# Side-chain swaps in a minibinder against a Roadblock/LAMTOR2 domain

The target was a Roadblock/LAMTOR2 domain-containing protein from Verrucomicrobiota.

Target sequence: MTGIGMLTAEDQMAIEQLLIDFLRKSEAQWSALVDKGGNLFAQYGDTGSLDLSILSALAAGSFAATHELAKRLGESEFSALYHEGQGMHILMSALHHECLLVTIFGEKTNIGLVRFYAQQVTTMLNGILQAVRDKEATMDPLLLDGDFLDDAIS

Starting binder: SFSFSSSIRMISESVYEDEDGNLILEAVFEDENGNKLTVVYKLDIETKWIYVSFYDEDGVELFN

Structure prediction before any mutation:
Amino acid sequence: MTGIGMLTAEDQMAIEQLLIDFLRKSEAQWSALVDKGGNLFAQYGDTGSLDLSILSALAAGSFAATHELAKRLGESEFSALYHEGQGMHILMSALHHECLLVTIFGEKTNIGLVRFYAQQVTTMLNGILQAVRDKEATMDPLLLDGDFLDDAIS
Amino acid sequence: SFSFSSSIRMISESVYEDEDGNLILEAVFEDENGNKLTVVYKLDIETKWIYVSFYDEDGVELFN
């Protein structure tokens, strides 16, 4: 597992609390953290009709698409991926360490409000993910290459 | 009815510009059972938002 390999129960609870707070403020329906392989490692809320088996395609495709687009445009990361449906919308926000915050929302809210609070929660989530990455780096010197990427994002 | 598993690979991709100059990536994913999902990514170069659409093997839009 690249990026995030070892979350303690305490880290998972801290992340989940941030997701709870995010959903209350944004009125979004569901949110989750997903890694590059599509592995869900934190979530809160009600997915509605979304089949979670699609998360691997969302994660893999999002990373592949942003990689190809970055090469053509000289960008290192995307700002967000957005699917606008009829009554169900999906916002995918980039996190450090090749993770995504996936948010589902419906008609009780809107993309402007969801995006606003997603920007705040991603900042806090990135803090937790960096701390997890730092613990892993002290255990395995070969993970030092990841620190370079984090500096480029901030 | 759409069915897709989490064990996937990208089997093709194409990149082009639309008539408005937006960069488009079309990726086809295949699951372990041979089911295919097409995902279309449209980059708005001004906002750096990527708009995402999903299609089944028959070209029918999913999750719309």

All structures, and all verdicts on whether binding rose, fell or held, were computed rather than measured.

## 1. Position 63

The first variant swapped F to V at position 63, in a binder loop. F63 had packed against target L50, I54 and M88, with a backbone hydrogen bond to H83.

The swap was predicted to leave the binder binding less tightly. No reliable pose emerged; valine was probably too short to span those three nonpolar side chains.

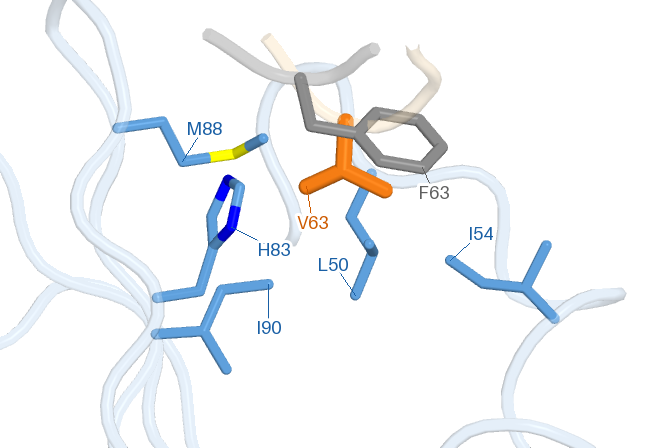
F to V at position 63 is shown near target L50, I54, H83 and M88, with the old side chain gray, the new one orange and target residues blue. Dashes in these pictures mark polar contacts in a single prediction; a bond that most other predictions lack is treated as absent in the text.

## 2. Position 49

Next came W to K at position 49, in the binder's fourth strand. W49 had lain against target A80, Y82, L91, I111 and R115.

This hurt predicted binding severely, and the complex could not be modelled with confidence. Lysine presumably could not replace the broad indole surface, and would have brought positive charge near target R115.

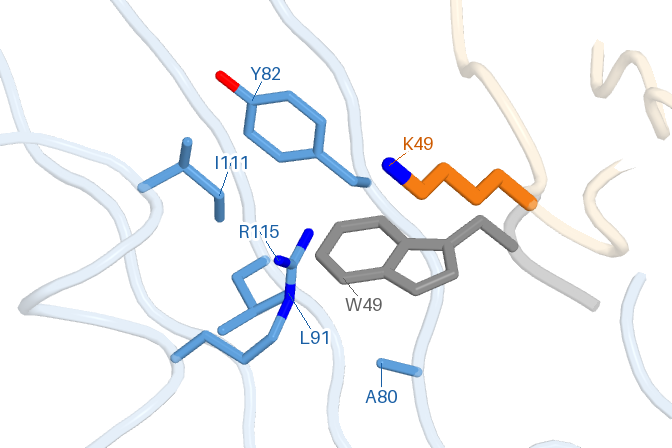
W to K at position 49 is shown with target A80, Y82, L91, I111 and R115.

## 3. Positions 50 and 61

This variant combined I to K at position 50 with E to Y at position 61. Binder I50, in the fourth strand, had packed on target L69, F78 and L81 and formed backbone hydrogen bonds with A80 and Y82. The binder's loop residue E61 had only grazed target H83.

Computed affinity worsened sharply, and the pose became uncertain. A charge among nonpolar neighbors at position 50 was the likelier cause, although neither swap was tested alone.

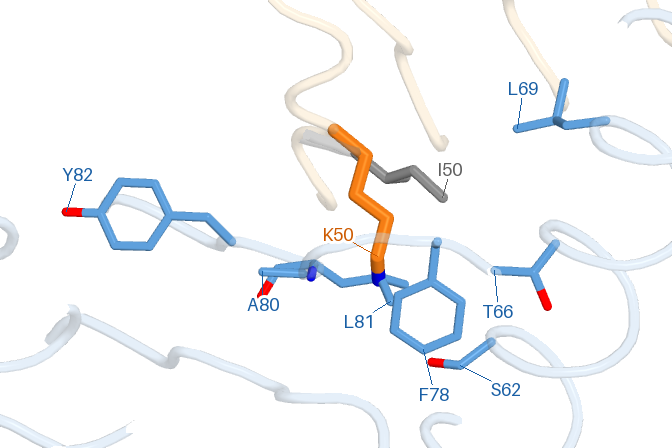
I to K at position 50 is overlaid on the earlier pose, near target L69, F78 and L81.

## 4. Position 52

The swap was V to S at position 52, also in the fourth strand. V52 had packed on target L81 and Y82, while its backbone hydrogen-bonded to Y82 and H83.

With serine present, the binder's hold was expected to loosen. No dependable pose was found. Serine offered the same backbone groups, so the loss of nonpolar surface probably mattered.

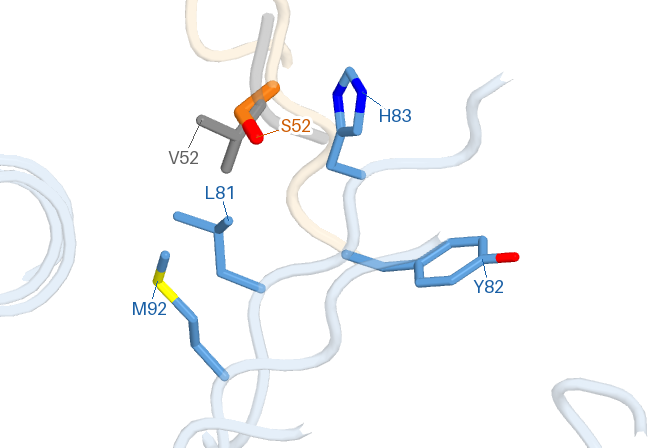
V to S at position 52 is shown with target L81, Y82, H83 and M92.

## 5. Position 10

In the binder's first strand, the swap was M to T at position 10. M10 had merely brushed target A64.

The variant was predicted to bind about as tightly as the incumbent, which stayed. T10 made no lasting contact, and an encounter between the like charges of binder E13 and target E68 disappeared. Methionine had apparently contributed little.

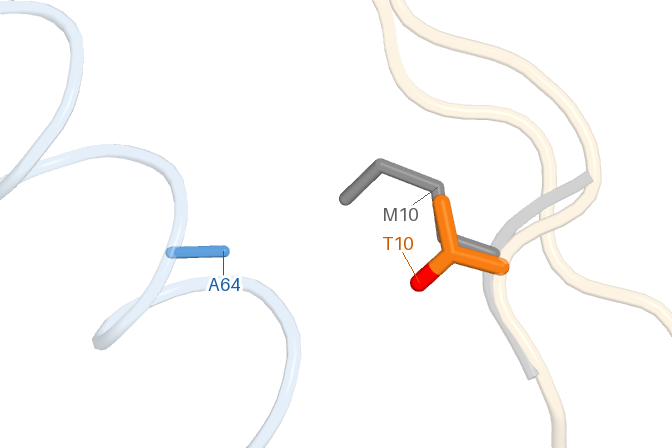
M to T at position 10 is shown with target A64.

## 6. Position 41

The third strand received Y to H at position 41. Y41 had hydrogen-bonded to the backbone of target G61 and S62 and packed on S62, A65 and L81.

Predicted binding hardly changed, and tyrosine was retained. H41 kept the bond to G61 and packed on G61, A65 and L81, although the binder lost backbone bonds to target S79 and A80. A smaller polar ring seemed able to do much of the same work.

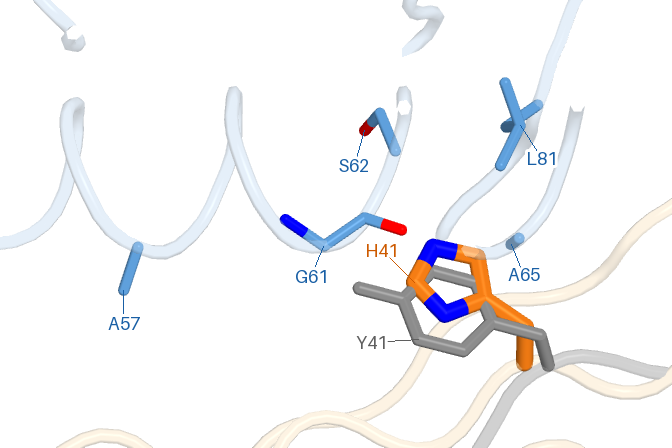
Y to H at position 41 is shown with target G61, S62, A65 and L81.

## 7. Position 52

This variant swapped V to T at position 52, where valine had rested on target L81 and Y82.

Computed affinity worsened, with no trustworthy pose. Threonine is nearly valine's shape but carries a hydroxyl in place of a methyl, suggesting that the site disfavored polarity even at constant size.

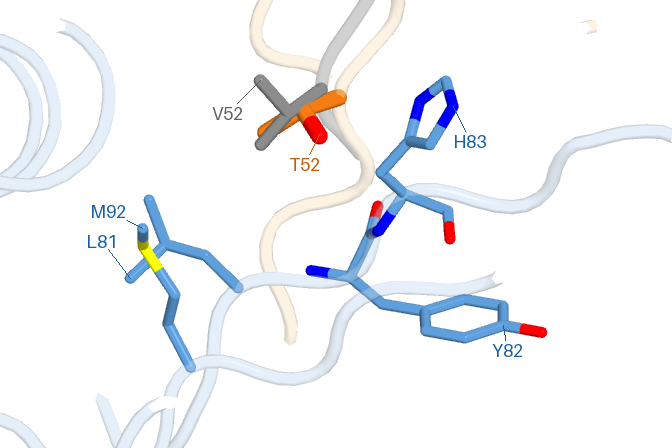
V to T at position 52 is shown with target L81, Y82, H83 and M92.

## 8. Position 25

In the second strand, the swap was L to V at position 25. L25 had touched A65 and E68 on a target helix.

With valine there, the binder's grip was expected to hold, and the incumbent stood. V25 packed on target L69 instead. Elsewhere, binder V52 gained contact with target H83, and the backbone bond to target S79 was lost. One modest contact had apparently replaced another.

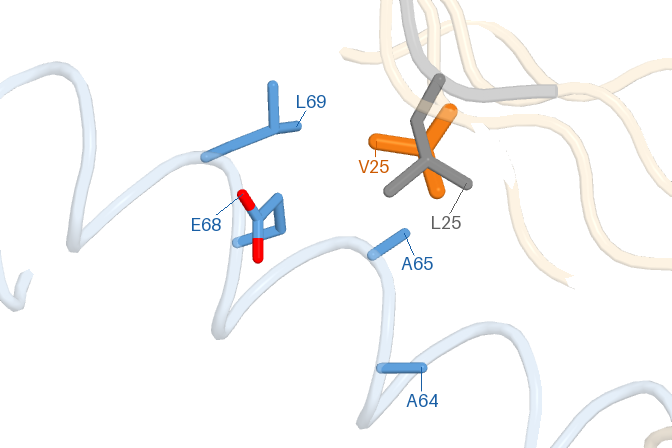
L to V at position 25 is shown with target A65, E68 and L69.

## 9. Position 51

The next swap was Y to K at position 51, in the fourth strand. Y51 had packed against target Y82.

The variant was predicted to bind less tightly. K51 scarcely reached Y82, and backbone bonds to target S79 and A80 vanished, though binder F29 gained contact with target A57. Those bonds had also gone in variant 6 without evident cost, so the lost ring packing was the likelier explanation.

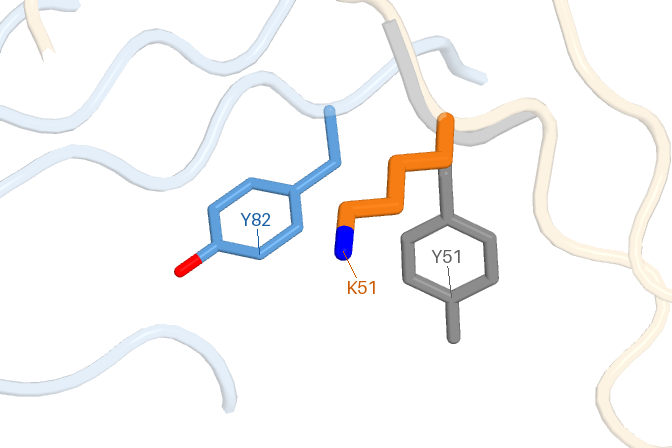
Y to K at position 51 is shown with target Y82.

## 10. Position 54

Further along that strand came F to V at position 54. Binder F54 had packed on target L58 and H83.

This hurt predicted binding badly and left the binder's placement unresolved. Valine is also hydrophobic, so the site probably needed the ring's reach and area.

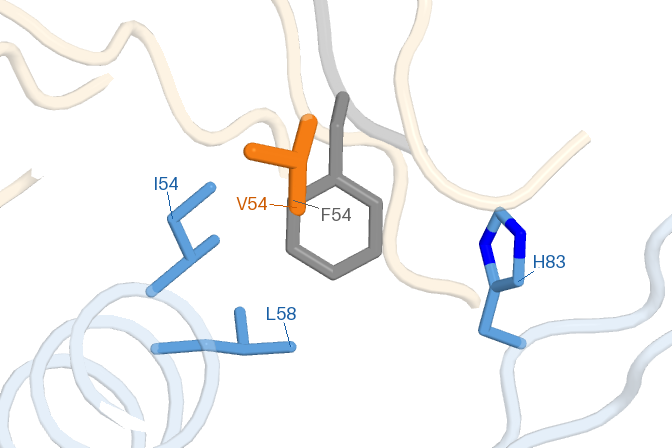
F to V at position 54 is shown with target I54, L58 and H83.

## 11. Positions 50 and 52

This variant paired I to L at position 50 with V to I at position 52. Binder I50 had touched target L69, F78 and L81, and V52 had touched L81 and Y82.

Computed affinity worsened, and no convincing pose remained. Both swaps preserved nonpolar character, so shape may have mattered, as may leucine's weaker preference for strands. Their effects could not be separated.

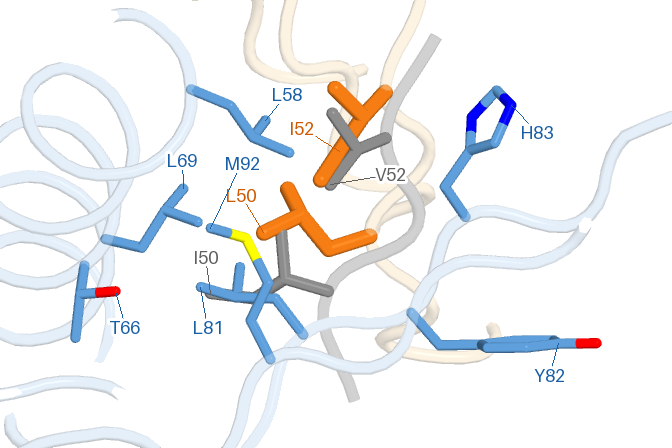
I to L at position 50 and V to I at position 52 are shown with target L69, L81 and Y82.

## 12. Position 15

The first strand received V to W at position 15. V15 had leaned on target R72.

With tryptophan in place, the hold was expected to stay much the same, so valine remained. W15 also packed on R72, while binder L25 lost contact with target E68 and binder K48 lost its salt bridge to target E75. The added bulk found no new partner, which may explain the lack of gain.

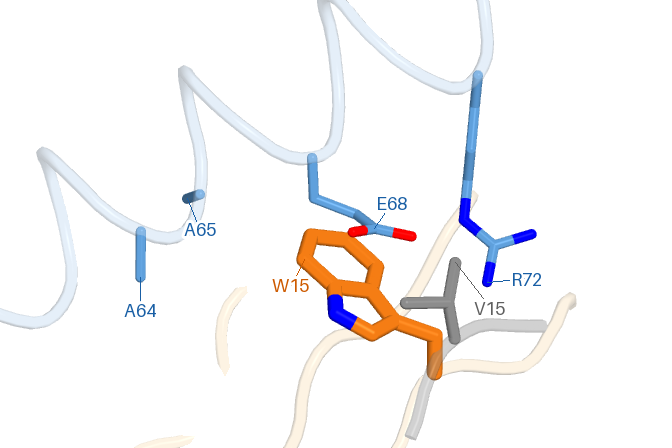
V to W at position 15 is shown with target E68 and R72.

## 13. Position 52

Here the swap was V to R at position 52, replacing the valine that had lain on target L81 and Y82.

The variant was predicted to bind far less tightly and had no credible pose. Arginine would probably have forced a charge among target L58, I90 and M92, where losing its surrounding water would be costly.

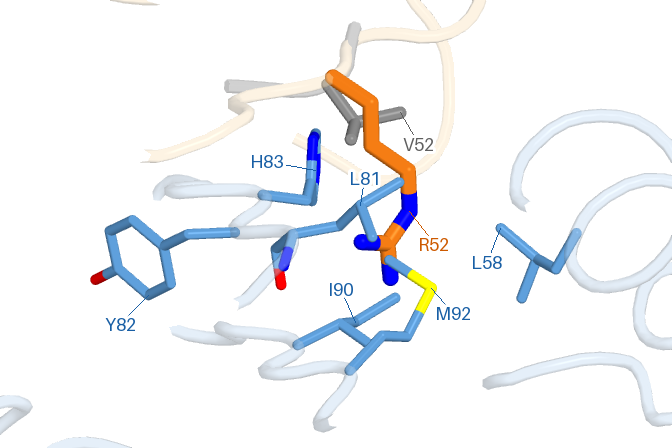
V to R at position 52 is overlaid on the earlier pose, near target L58, L81, I90 and M92.

## 14. Position 52

Another variant swapped V to F at position 52. Valine's packing had been limited to target L81 and Y82.

This helped predicted binding greatly, and the variant became the incumbent. F52 kept those contacts and both backbone bonds while reaching target L58, H83, I90 and M92. Binder F54 also gained contact with target I90. The ring apparently filled a largely hydrophobic pocket that valine had left partly empty and that polar replacements had not suited.

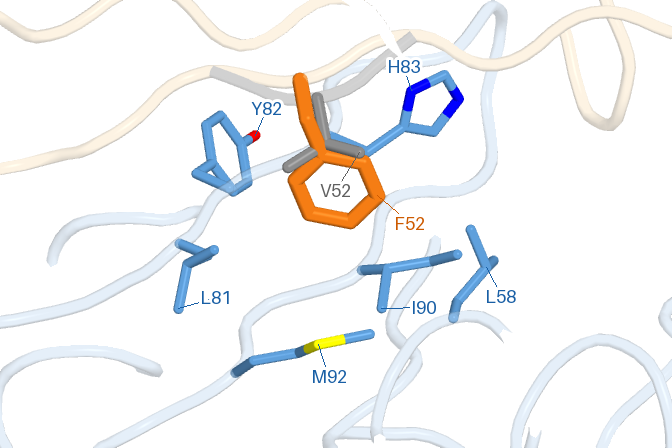
V to F at position 52 is shown with target L58, L81, Y82, H83, I90 and M92.

## 15. Positions 14 and 39

The new incumbent received S to D at position 14 and V to I at position 39. Binder S14, in the first strand, had made no persistent contact; V39, in the third, had packed on target L58.

Computed affinity improved, and both swaps were carried forward. D14 made no stable contact either, while I39 touched target A57 as well as L58. Binder V15, F29 and L43 lost contacts with target R72, G61 and F78, respectively. Isoleucine's extra carbon may have helped, but neither swap could be credited alone.

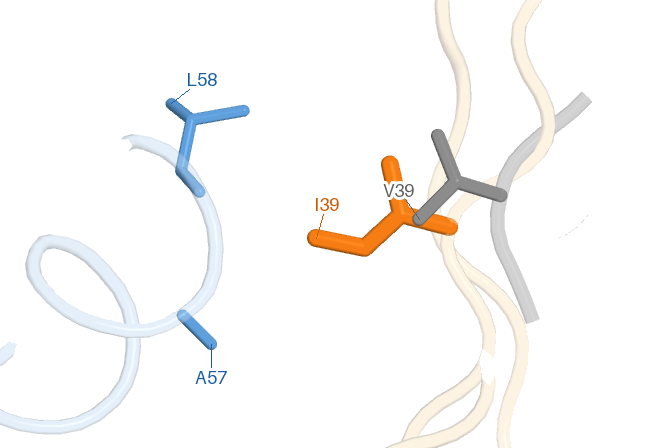
V to I at position 39 is shown with target A57 and L58.

## 16. Position 52

This variant restored the original residue with F to V at position 52. F52 had contacted target L58, L81, Y82, H83, I90 and M92.

With valine back, the hold was expected to loosen, so phenylalanine stayed. V52 kept its backbone bonds but packed only on target Y82 and H83, with small contact gains and losses elsewhere. This supported pocket filling as the source of phenylalanine's advantage.

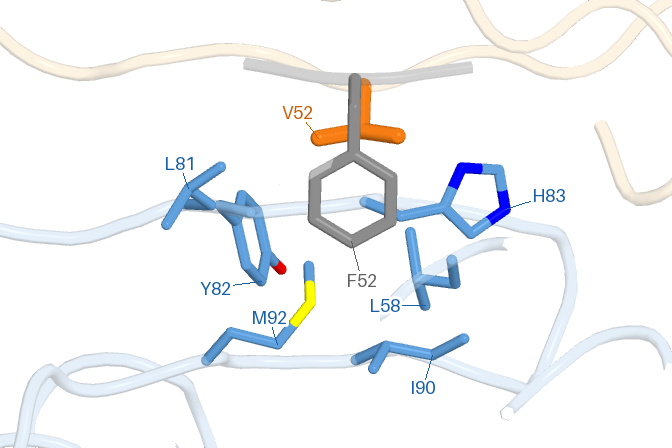
F to V at position 52 is shown with target L58, L81, Y82, H83, I90 and M92.

## 17. Position 52

The swap was F to K at position 52, replacing the ring seated among target L58, L81, I90 and M92.

The variant was predicted to bind much less tightly, and no secure pose was obtained. As with arginine, a long side chain apparently could not compensate for burying a charge.

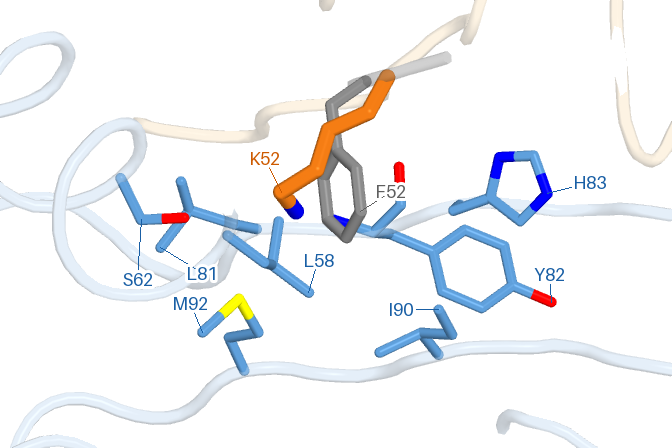
F to K at position 52 is overlaid on the earlier pose, near target L58, L81, I90 and M92.

## 18. Position 7

In a loop near the binder's N-terminus, the swap was S to K at position 7. S7 had made no sustained contact with the target.

This helped predicted binding, and the variant became the incumbent. K7 had no regular partner either, but binder I8 gained contact with target S56, and binder F29 regained target G61. The effect may have been indirect; the contacts did not establish a cause.

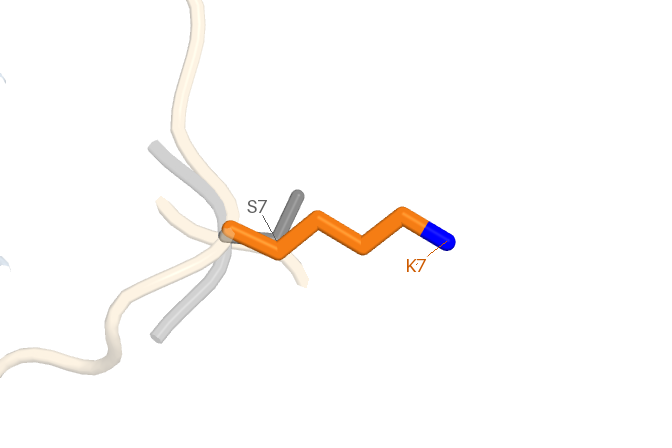
S to K at position 7 is shown with no target residue close enough to be drawn.

## 19. Position 13

The first strand received E to F at position 13. In the incumbent, E13 had only skimmed target A64.

Computed affinity was roughly maintained, and the swap was not kept. F13 packed on target A64, A65 and E68, while neighboring binder residues gained some contacts and lost others. Lying across a helix surface perhaps offered the ring less than entering a pocket.

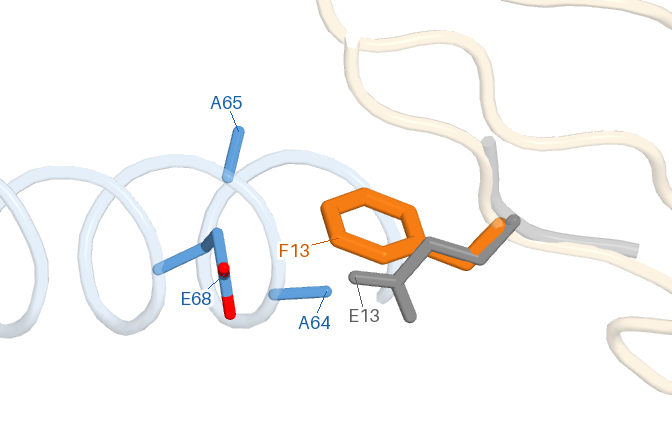
E to F at position 13 is shown with target A64, A65 and E68.

## The resulting design

The best design was variant 18, which had a confidently modelled interface and was predicted to bind far better than the start. It carried S to K at position 7, S to D at position 14, V to I at position 39 and V to F at position 52.

Final binder: SFSFSSKIRMISEDVYEDEDGNLILEAVFEDENGNKLTIVYKLDIETKWIYFSFYDEDGVELFN

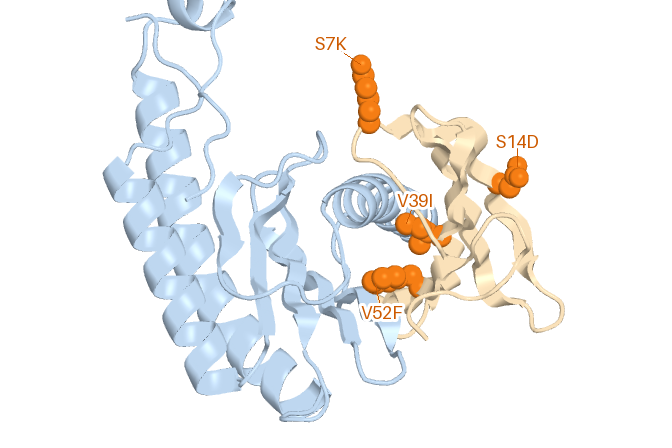
The whole final complex is shown with the target pale blue, the binder pale orange and side chains that differ from the start as orange spheres.

## What the target wanted

The predictions favored a binder whose fourth strand paired, backbone to backbone, with target S79 to H83 and presented large, mostly aromatic side chains. On the binder, phenylalanine suited position 52, in the pocket lined by target L58, L81, I90 and M92. Tryptophan suited position 49, against target Y82, L91 and R115, and tyrosine suited position 51, against target Y82. Phenylalanines at binder positions 54 and 63 covered the nonpolar patch around target L50, I54, L58 and M88. Isoleucine appeared suitable at position 50, though it was only ever replaced alongside another swap.

Binder position 41 accepted either tyrosine or histidine, and positions 10, 13, 15 and 25 tolerated the swaps tried without gain. The predictions also favored K7 and the pair D14 and I39, for less certain reasons. They argued against lysine at positions 49 and 51, polar or charged side chains at 52, and shrinking the rings at 52, 54 or 63 to valine.